# Fitting a nanobody to a Cro/CI family regulator

The surface this nanobody covers is mostly helical, with charged side chains lying beside exposed tyrosines and loops running along the edges. It belongs to a Cro/CI family transcriptional regulator from Bacilli, possibly just one domain of it.

The target sequence: MEEKINHGDLFTERMYYYMRQKNLTLHRVSVLAGVTNSTLSNIVYRKSAPKLDTIYKVCNGLNVSVKDFFDFPPYNK

The starting nanobody: QLQLVESGGGLVQAGGSMRLSCAASRNIKFMVVGWHRQAPGKQRELVAKIEFRTTTYADSVKGRFTISRDNTKNTVYLQMNSLKVEDTAVYYCAAEDIAEGKSYWGQGTQVTVSS

The two are predicted to dock like this:
Amino acid sequence: MEEKINHGDLFTERMYYYMRQKNLTLHRVSVLAGVTNSTLSNIVYRKSAPKLDTIYKVCNGLNVSVKDFFDFPPYNK
Amino acid sequence: QLQLVESGGGLVQAGGSMRLSCAASRNIKFMVVGWHRQAPGKQRELVAKIEFRTTTYADSVKGRFTISRDNTKNTVYLQMNSLKVEDTAVYYCAAEDIAEGKSYWGQGTQVTVSS
């Protein structure tokens, strides 16, 4: 079976999981990560996949390792 | 703002089935969504919620109720089977917008289960 993975949606879901855990808004994440609001909103609302640089900055802003951030299927296989 | 409108409530005999719907005015794809209920004289209680990849049910409804969502229609459902008189309540749809840090509630729909 062939299934198309939307990596932007998976990133958004995981980012929201940590945001809820830490009581953070999307704007607050953009401040903490040092990225623009539009960078994150394009990922969340316009199905844009994040660049590696953005992933790293967001993980740092959330105080979560990149390894732990992606510790869920399909990335943890 | 997000508007939530419940429908599908009404009168049903014990043992029967009913499906509630909650229509959202905008995209709810990444929101935490759920159903709560409030019986006369009681506090509002969680019935079911979808929290990312986790679905949670109150013990009193496990095995009888199923929450689901259709993100293409911005709609949340509650399928209620094997209904009991004690399920009688006003059922409220709720959604939590993580990006904004805000929660939204519908106005509720009455479910009445007669014996």

Residues are numbered sequentially along each chain, not by an antibody scheme. All structures and binding changes described here are a computational model's predictions, not experimental observations.

At the start, the binder's Phe30 and Phe52 rest on the target helix that carries Glu13, Tyr16 and Arg20. The binder's Glu51 and Glu96 form salt bridges with that arginine, and its Ala99 makes a backbone hydrogen bond with target Leu26. Each step mutates the best design so far, called the template.

## CDR2 and CDR3

What does T55I, a polar-to-hydrophobic swap in CDR2, do? It is predicted to stabilize the complex and enters the template. Neither side chain holds a lasting contact with the target, and binder Arg53 stops packing against target Glu13, so the contacts do not explain the gain.

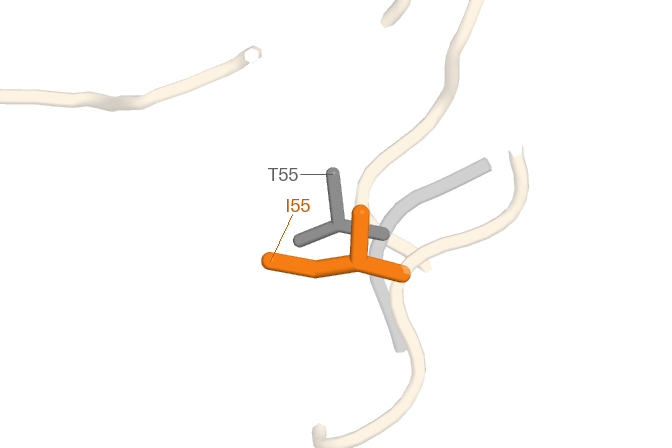
T55I, with no target residue near enough to draw; close-ups show old side chains in gray, new ones in orange and target residues in blue. Each close-up shows one of several predicted models, with close polar atoms joined by dashes; the text goes by what most predictions agree on, which may be fewer bonds.

How does an aromatic ring fare in CDR3, with I98F? It underperforms badly in silico. The binder's Ile98 nestles against target Tyr16, Met19 and Arg20, whereas the mutant cannot be placed with confidence. The ring may be too bulky for that niche.

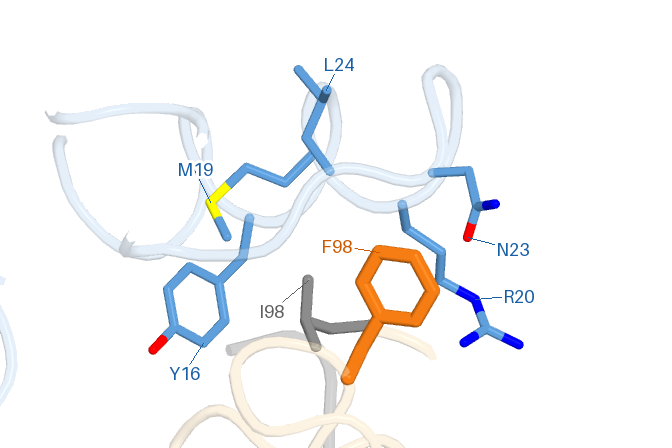
I98F with target Tyr16, Met19 and Arg20.

## Along the helix from Asp9 to Arg20

What happens when F30L makes a CDR1 side chain aliphatic? The mutant comes out far behind in the prediction. Phe30 lies across target Asp9, Thr12, Glu13 and Tyr16, and with leucine no reliable binding mode emerges. Hydrophobic character alone is apparently not enough here.

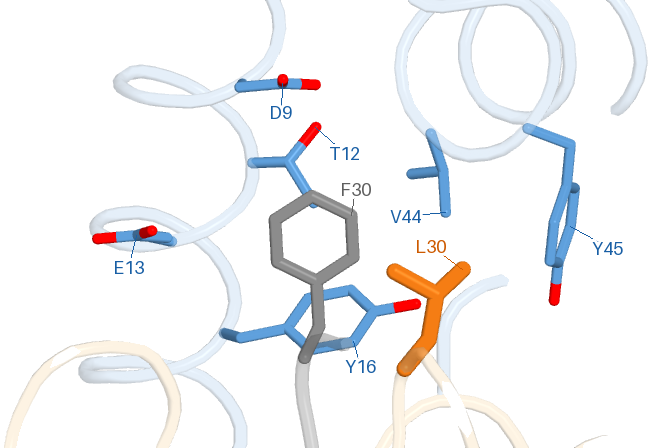
F30L with target Asp9, Thr12, Glu13 and Tyr16.

What about reversing a CDR2 charge with K49D? This is predicted to destabilize the complex greatly. The binder's Lys49 sits near the equally positive target Arg20, yet aspartate leaves the docking uncertain. One possibility is that the lysine balances the binder's Glu51 and Glu96, and another acid overloads the cluster.

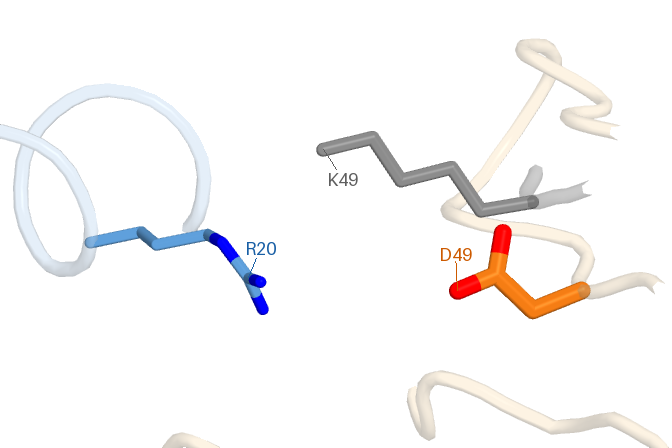
K49D near target Arg20.

## CDR1 and the target's tyrosines

How does a smaller, more polar ring do, with F30H? It falls far short of the template in silico. Histidine only grazes target Tyr16, where phenylalanine spans a stretch of helix. Binder Lys29 gains contact with target Lys47, but packing on target Tyr17, Arg20 and Phe72 is lost elsewhere, suggesting a generally looser fit.

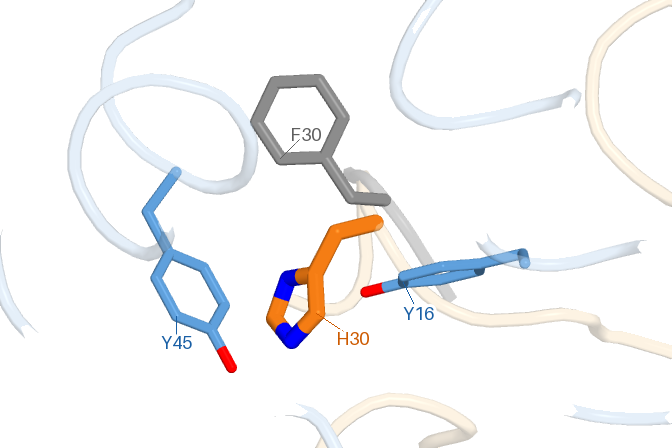
F30H with target Tyr16 and Tyr45, the old binder laid onto the new pose.

What if F30A is paired with G101H in CDR3? The prediction is roughly a tie, and the template stays. Ala30 touches target Tyr16 and Tyr45 in place of the ring's broader footprint. Where Gly101 only skims target Thr25, histidine lies against Asn23, Leu24 and Thr25 and hydrogen-bonds to the Leu24 backbone. A gain there may offset a loss in CDR1, but neither mutation is tested alone.

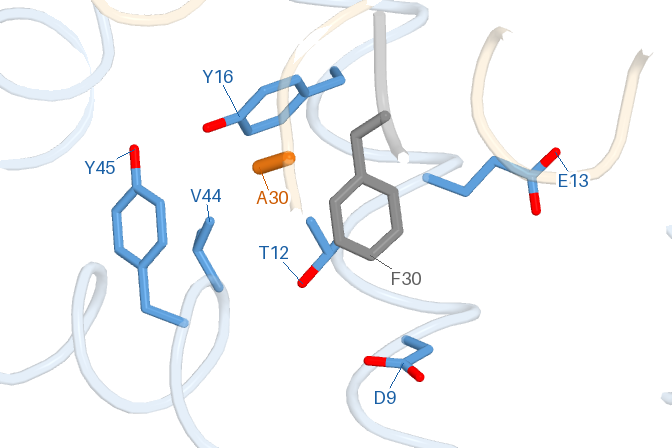
F30A with target residues including Tyr16 and Tyr45.

And proline, with F30P? It is predicted to destabilize the complex severely. Proline keeps target Tyr16 and trades the other helix contacts for Val44 and Tyr45. Elsewhere the binder gains packing on target Leu10 and Thr12 but loses some on Tyr17 and Arg20. Proline's constrained backbone may distort the loop.

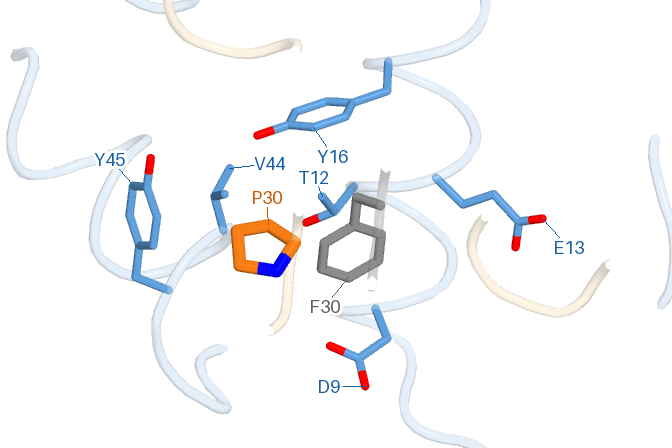
F30P with target residues including Tyr16, Val44 and Tyr45.

What does a larger side chain do nearby, with V32Y? It outperforms the template in silico and is carried forward alongside T55I. Valine reaches only target Arg20, while tyrosine contacts both Arg20 and Tyr16, plausibly because a flat ring suits arginine and aromatic neighbors alike. CDR1 also rearranges: Phe30 leaves target Asp9 and Thr12 for Tyr45, and Lys29 loses its salt bridge to Asp9.

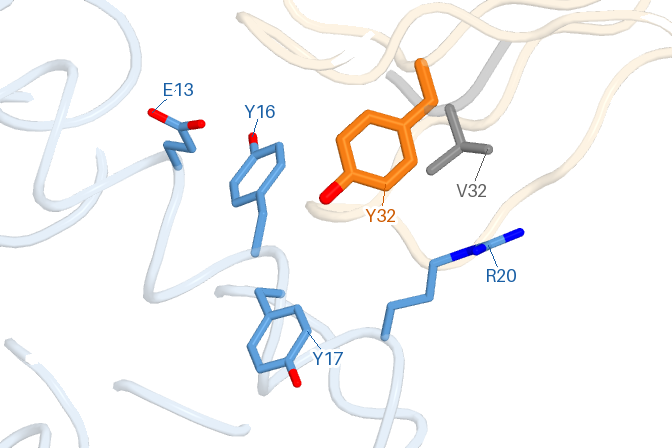
V32Y with target Glu13, Tyr16, Tyr17 and Arg20.

## The center of the helix face

How is a positive charge received in CDR2, with F52R? The mutant trails by a wide margin in the prediction. In this template Phe52 presses against target Glu13 and Tyr16, and arginine yields no dependable placement. Although it could in principle pair with the glutamate, the site seems to favor nonpolar packing.

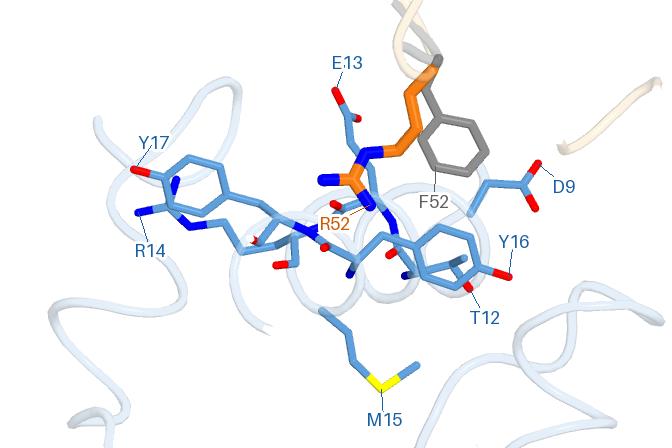
F52R laid onto the earlier design's pose, with target residues including Glu13 and Tyr16.

What comes of adding two acids, K49E and I98E? Together they are predicted to destabilize the complex strongly. They remove the like-charge pairing with target Arg20 but also the isoleucine that covers Tyr16, Met19 and Arg20, and the model settles on no convincing complex. Burying a charge there is probably costly, though either mutation could be responsible.

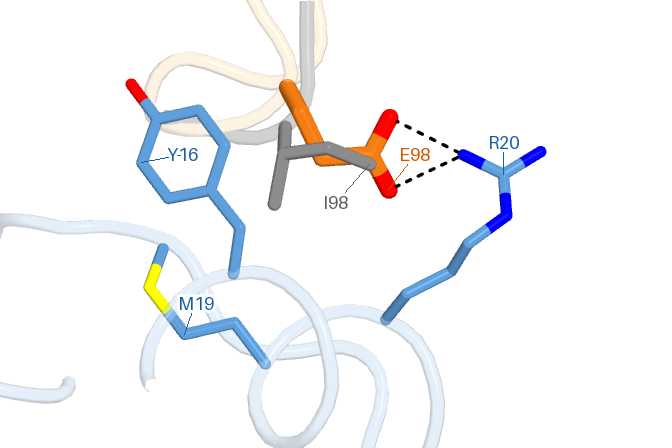
I98E with target Tyr16, Met19 and Arg20.

## The patch around Val44 and Tyr45

What do the adjacent mutations K29R and F30V do? They come out ahead in the prediction, and both join the template. Lys29 merely sits near the like-charged target Lys47. Arginine stays near that charge but packs against the lysine, forms a salt bridge with target Asp9 and hydrogen-bonds to the Val44 backbone, as its broad guanidinium group allows. Val30 touches target Val44 as well as Tyr45, and Phe52 regains target Thr12. This step alone cannot divide the credit.

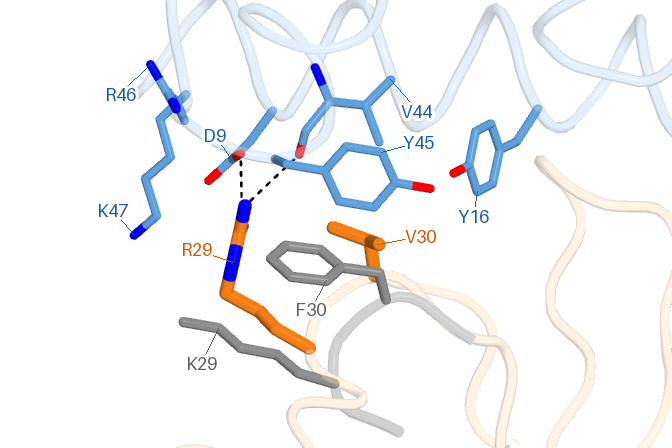
K29R and F30V with target Asp9, Val44, Tyr45 and Lys47.

## CDR2 over Glu13

What follows from the shorter, neutral side chain of R53N? It underperforms heavily in silico. Arg53 packs against target Glu13, forms a salt bridge with it and hydrogen-bonds to the Pro73 backbone. Asparagine hardly reaches Glu13, and likely lacks both the length and the charge for this job.

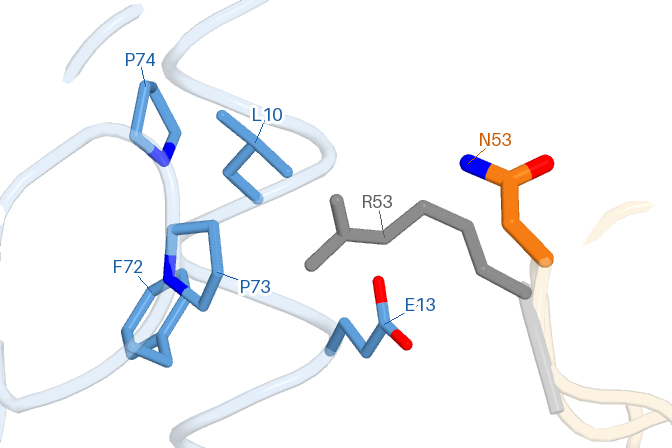
R53N with target Glu13, Phe72 and Pro73.

How does leucine compare with the neighboring ring, in F52L? It comes out behind in the prediction. Leucine retains target Glu13 and Tyr16 but misses Thr12, and binder Arg53 loses its hydrogen bond to target Pro73. The ring's greater coverage probably matters.

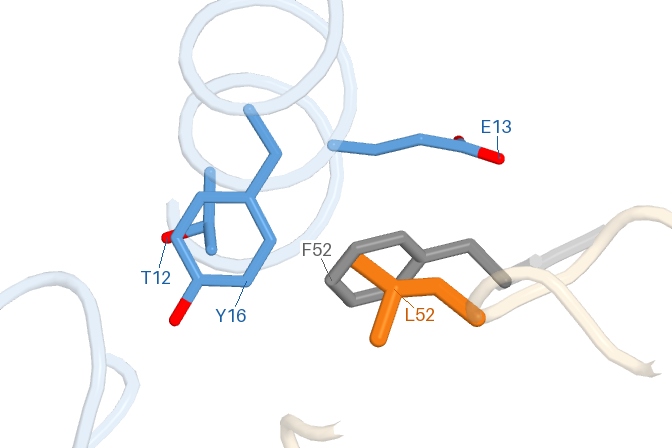
F52L with target Thr12, Glu13 and Tyr16.

## Between Arg20 and Lys47

What is the effect of removing a hydroxyl with Y32F? The mutation is predicted to destabilize the complex. The ring still meets target Tyr16 and Arg20, but binder Arg53 lets go of target Pro73, and binder Ile98 of Arg20. The hydroxyl may help seat the binder, although no direct partner for it is apparent.

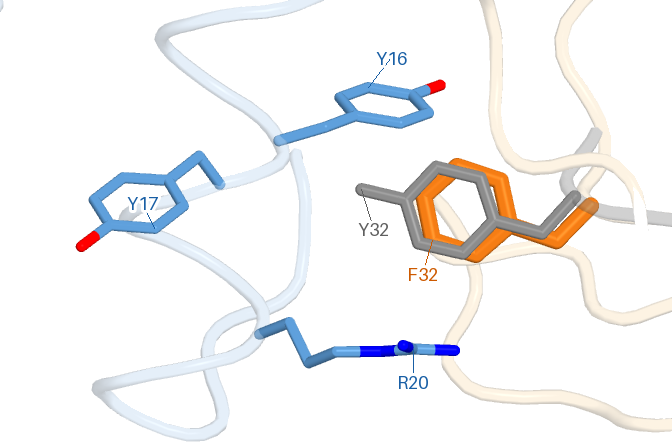
Y32F with target Tyr16, Tyr17 and Arg20.

What if two charged residues become serine, through R29S and E96S? The pair underperforms in silico. Neither serine keeps a steady hold on the target, so their predecessors' salt bridges to Asp9 and Arg20 vanish, along with the arginine's Val44 and Lys47 contacts. Binder Arg53 also exchanges its hydrogen bond to target Pro73 for one to Glu13. The lost charge pairs probably contribute, in unknown shares.

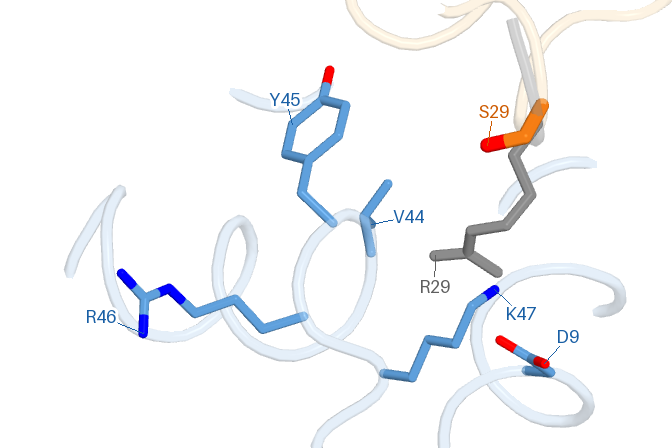
R29S with target Asp9, Val44 and Lys47.

How does V30L fare together with Y32F? This design lands far behind in the prediction. Both positions keep their packing partners, but binder Arg29 loses its salt bridge, hydrogen bond and packing. Since Y32F alone costs less, leucine appears to add to the damage, perhaps by displacing the arginine.

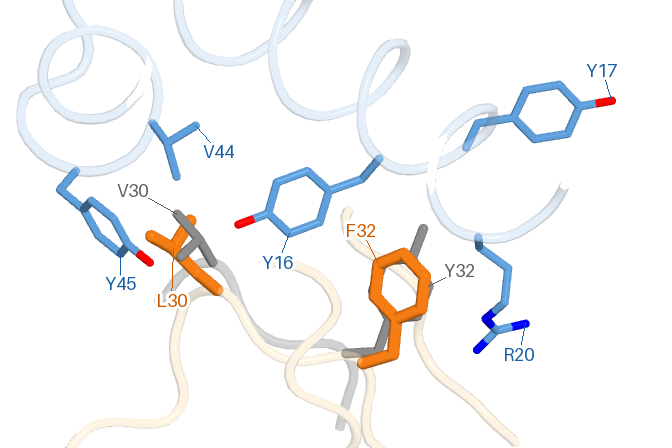
V30L and Y32F with target Tyr16, Arg20, Val44 and Tyr45.

## Packing around Tyr16

What does lysine do in CDR2, with F52K? It is predicted to destabilize the complex sharply. Phe52 covers target Thr12, Glu13 and Tyr16, while the mutant has no trustworthy bound arrangement. As with arginine, a flexible charged chain seems a poor substitute for the ring.

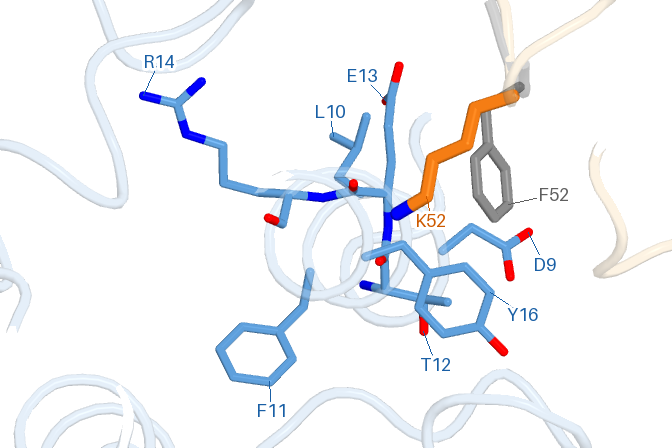
F52K laid onto the earlier design's pose, with target residues including Thr12, Glu13 and Tyr16.

What happens when V30F restores the original CDR1 ring? It underperforms the template in silico. Phenylalanine touches target Tyr45 but not Val44, and binder Phe52 loses target Thr12. This isolates a benefit of valine in the present loop, plausibly a closer fit to both Val44 and Tyr45.

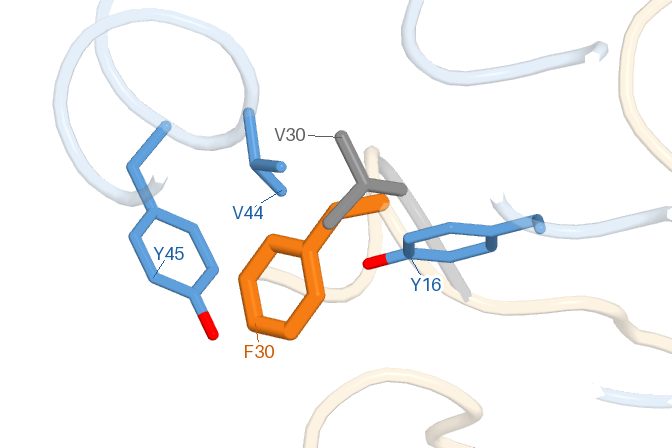
V30F with target Tyr16, Val44 and Tyr45.

## The whole interface

The best design carries K29R, F30V, V32Y and T55I. It comes out far ahead of the starting nanobody in the prediction, with a confidently modelled interface.

Its sequence: QLQLVESGGGLVQAGGSMRLSCAASRNIRVMYVGWHRQAPGKQRELVAKIEFRTITYADSVKGRFTISRDNTKNTVYLQMNSLKVEDTAVYYCAAEDIAEGKSYWGQGTQVTVSS

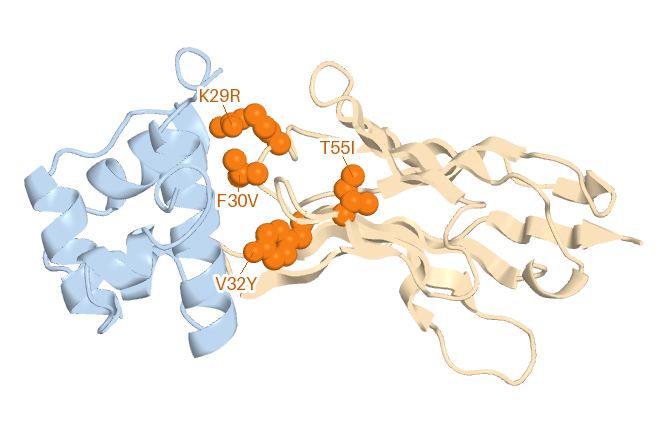
The whole complex, with the target in pale blue, the binder in pale orange and the side chains changed by K29R, F30V, V32Y and T55I as orange spheres.

The predictions favor a binder that surrounds target Tyr16 with well-fitted packing: tyrosine at binder position 32, phenylalanine at 52 and isoleucine at 98. Long charged side chains flank this core, with binder Arg53 pairing with target Glu13 and, on less direct evidence, Arg29 with Asp9 and Glu96 with Arg20. The binder's Glu51 and Ala99 hold their contacts but are untested. With Arg29 and Tyr32 in place, position 30 does better with compact valine than with phenylalanine, and isoleucine is favored at 55 for no evident reason.

The predictions disfavor positive charge at binder position 52, a short neutral residue at 53, a bulky ring at 98, loss of the hydroxyl at 32, and leucine, histidine or proline at 30. They also argue against extra acids near target Arg20, however complementary those charges look.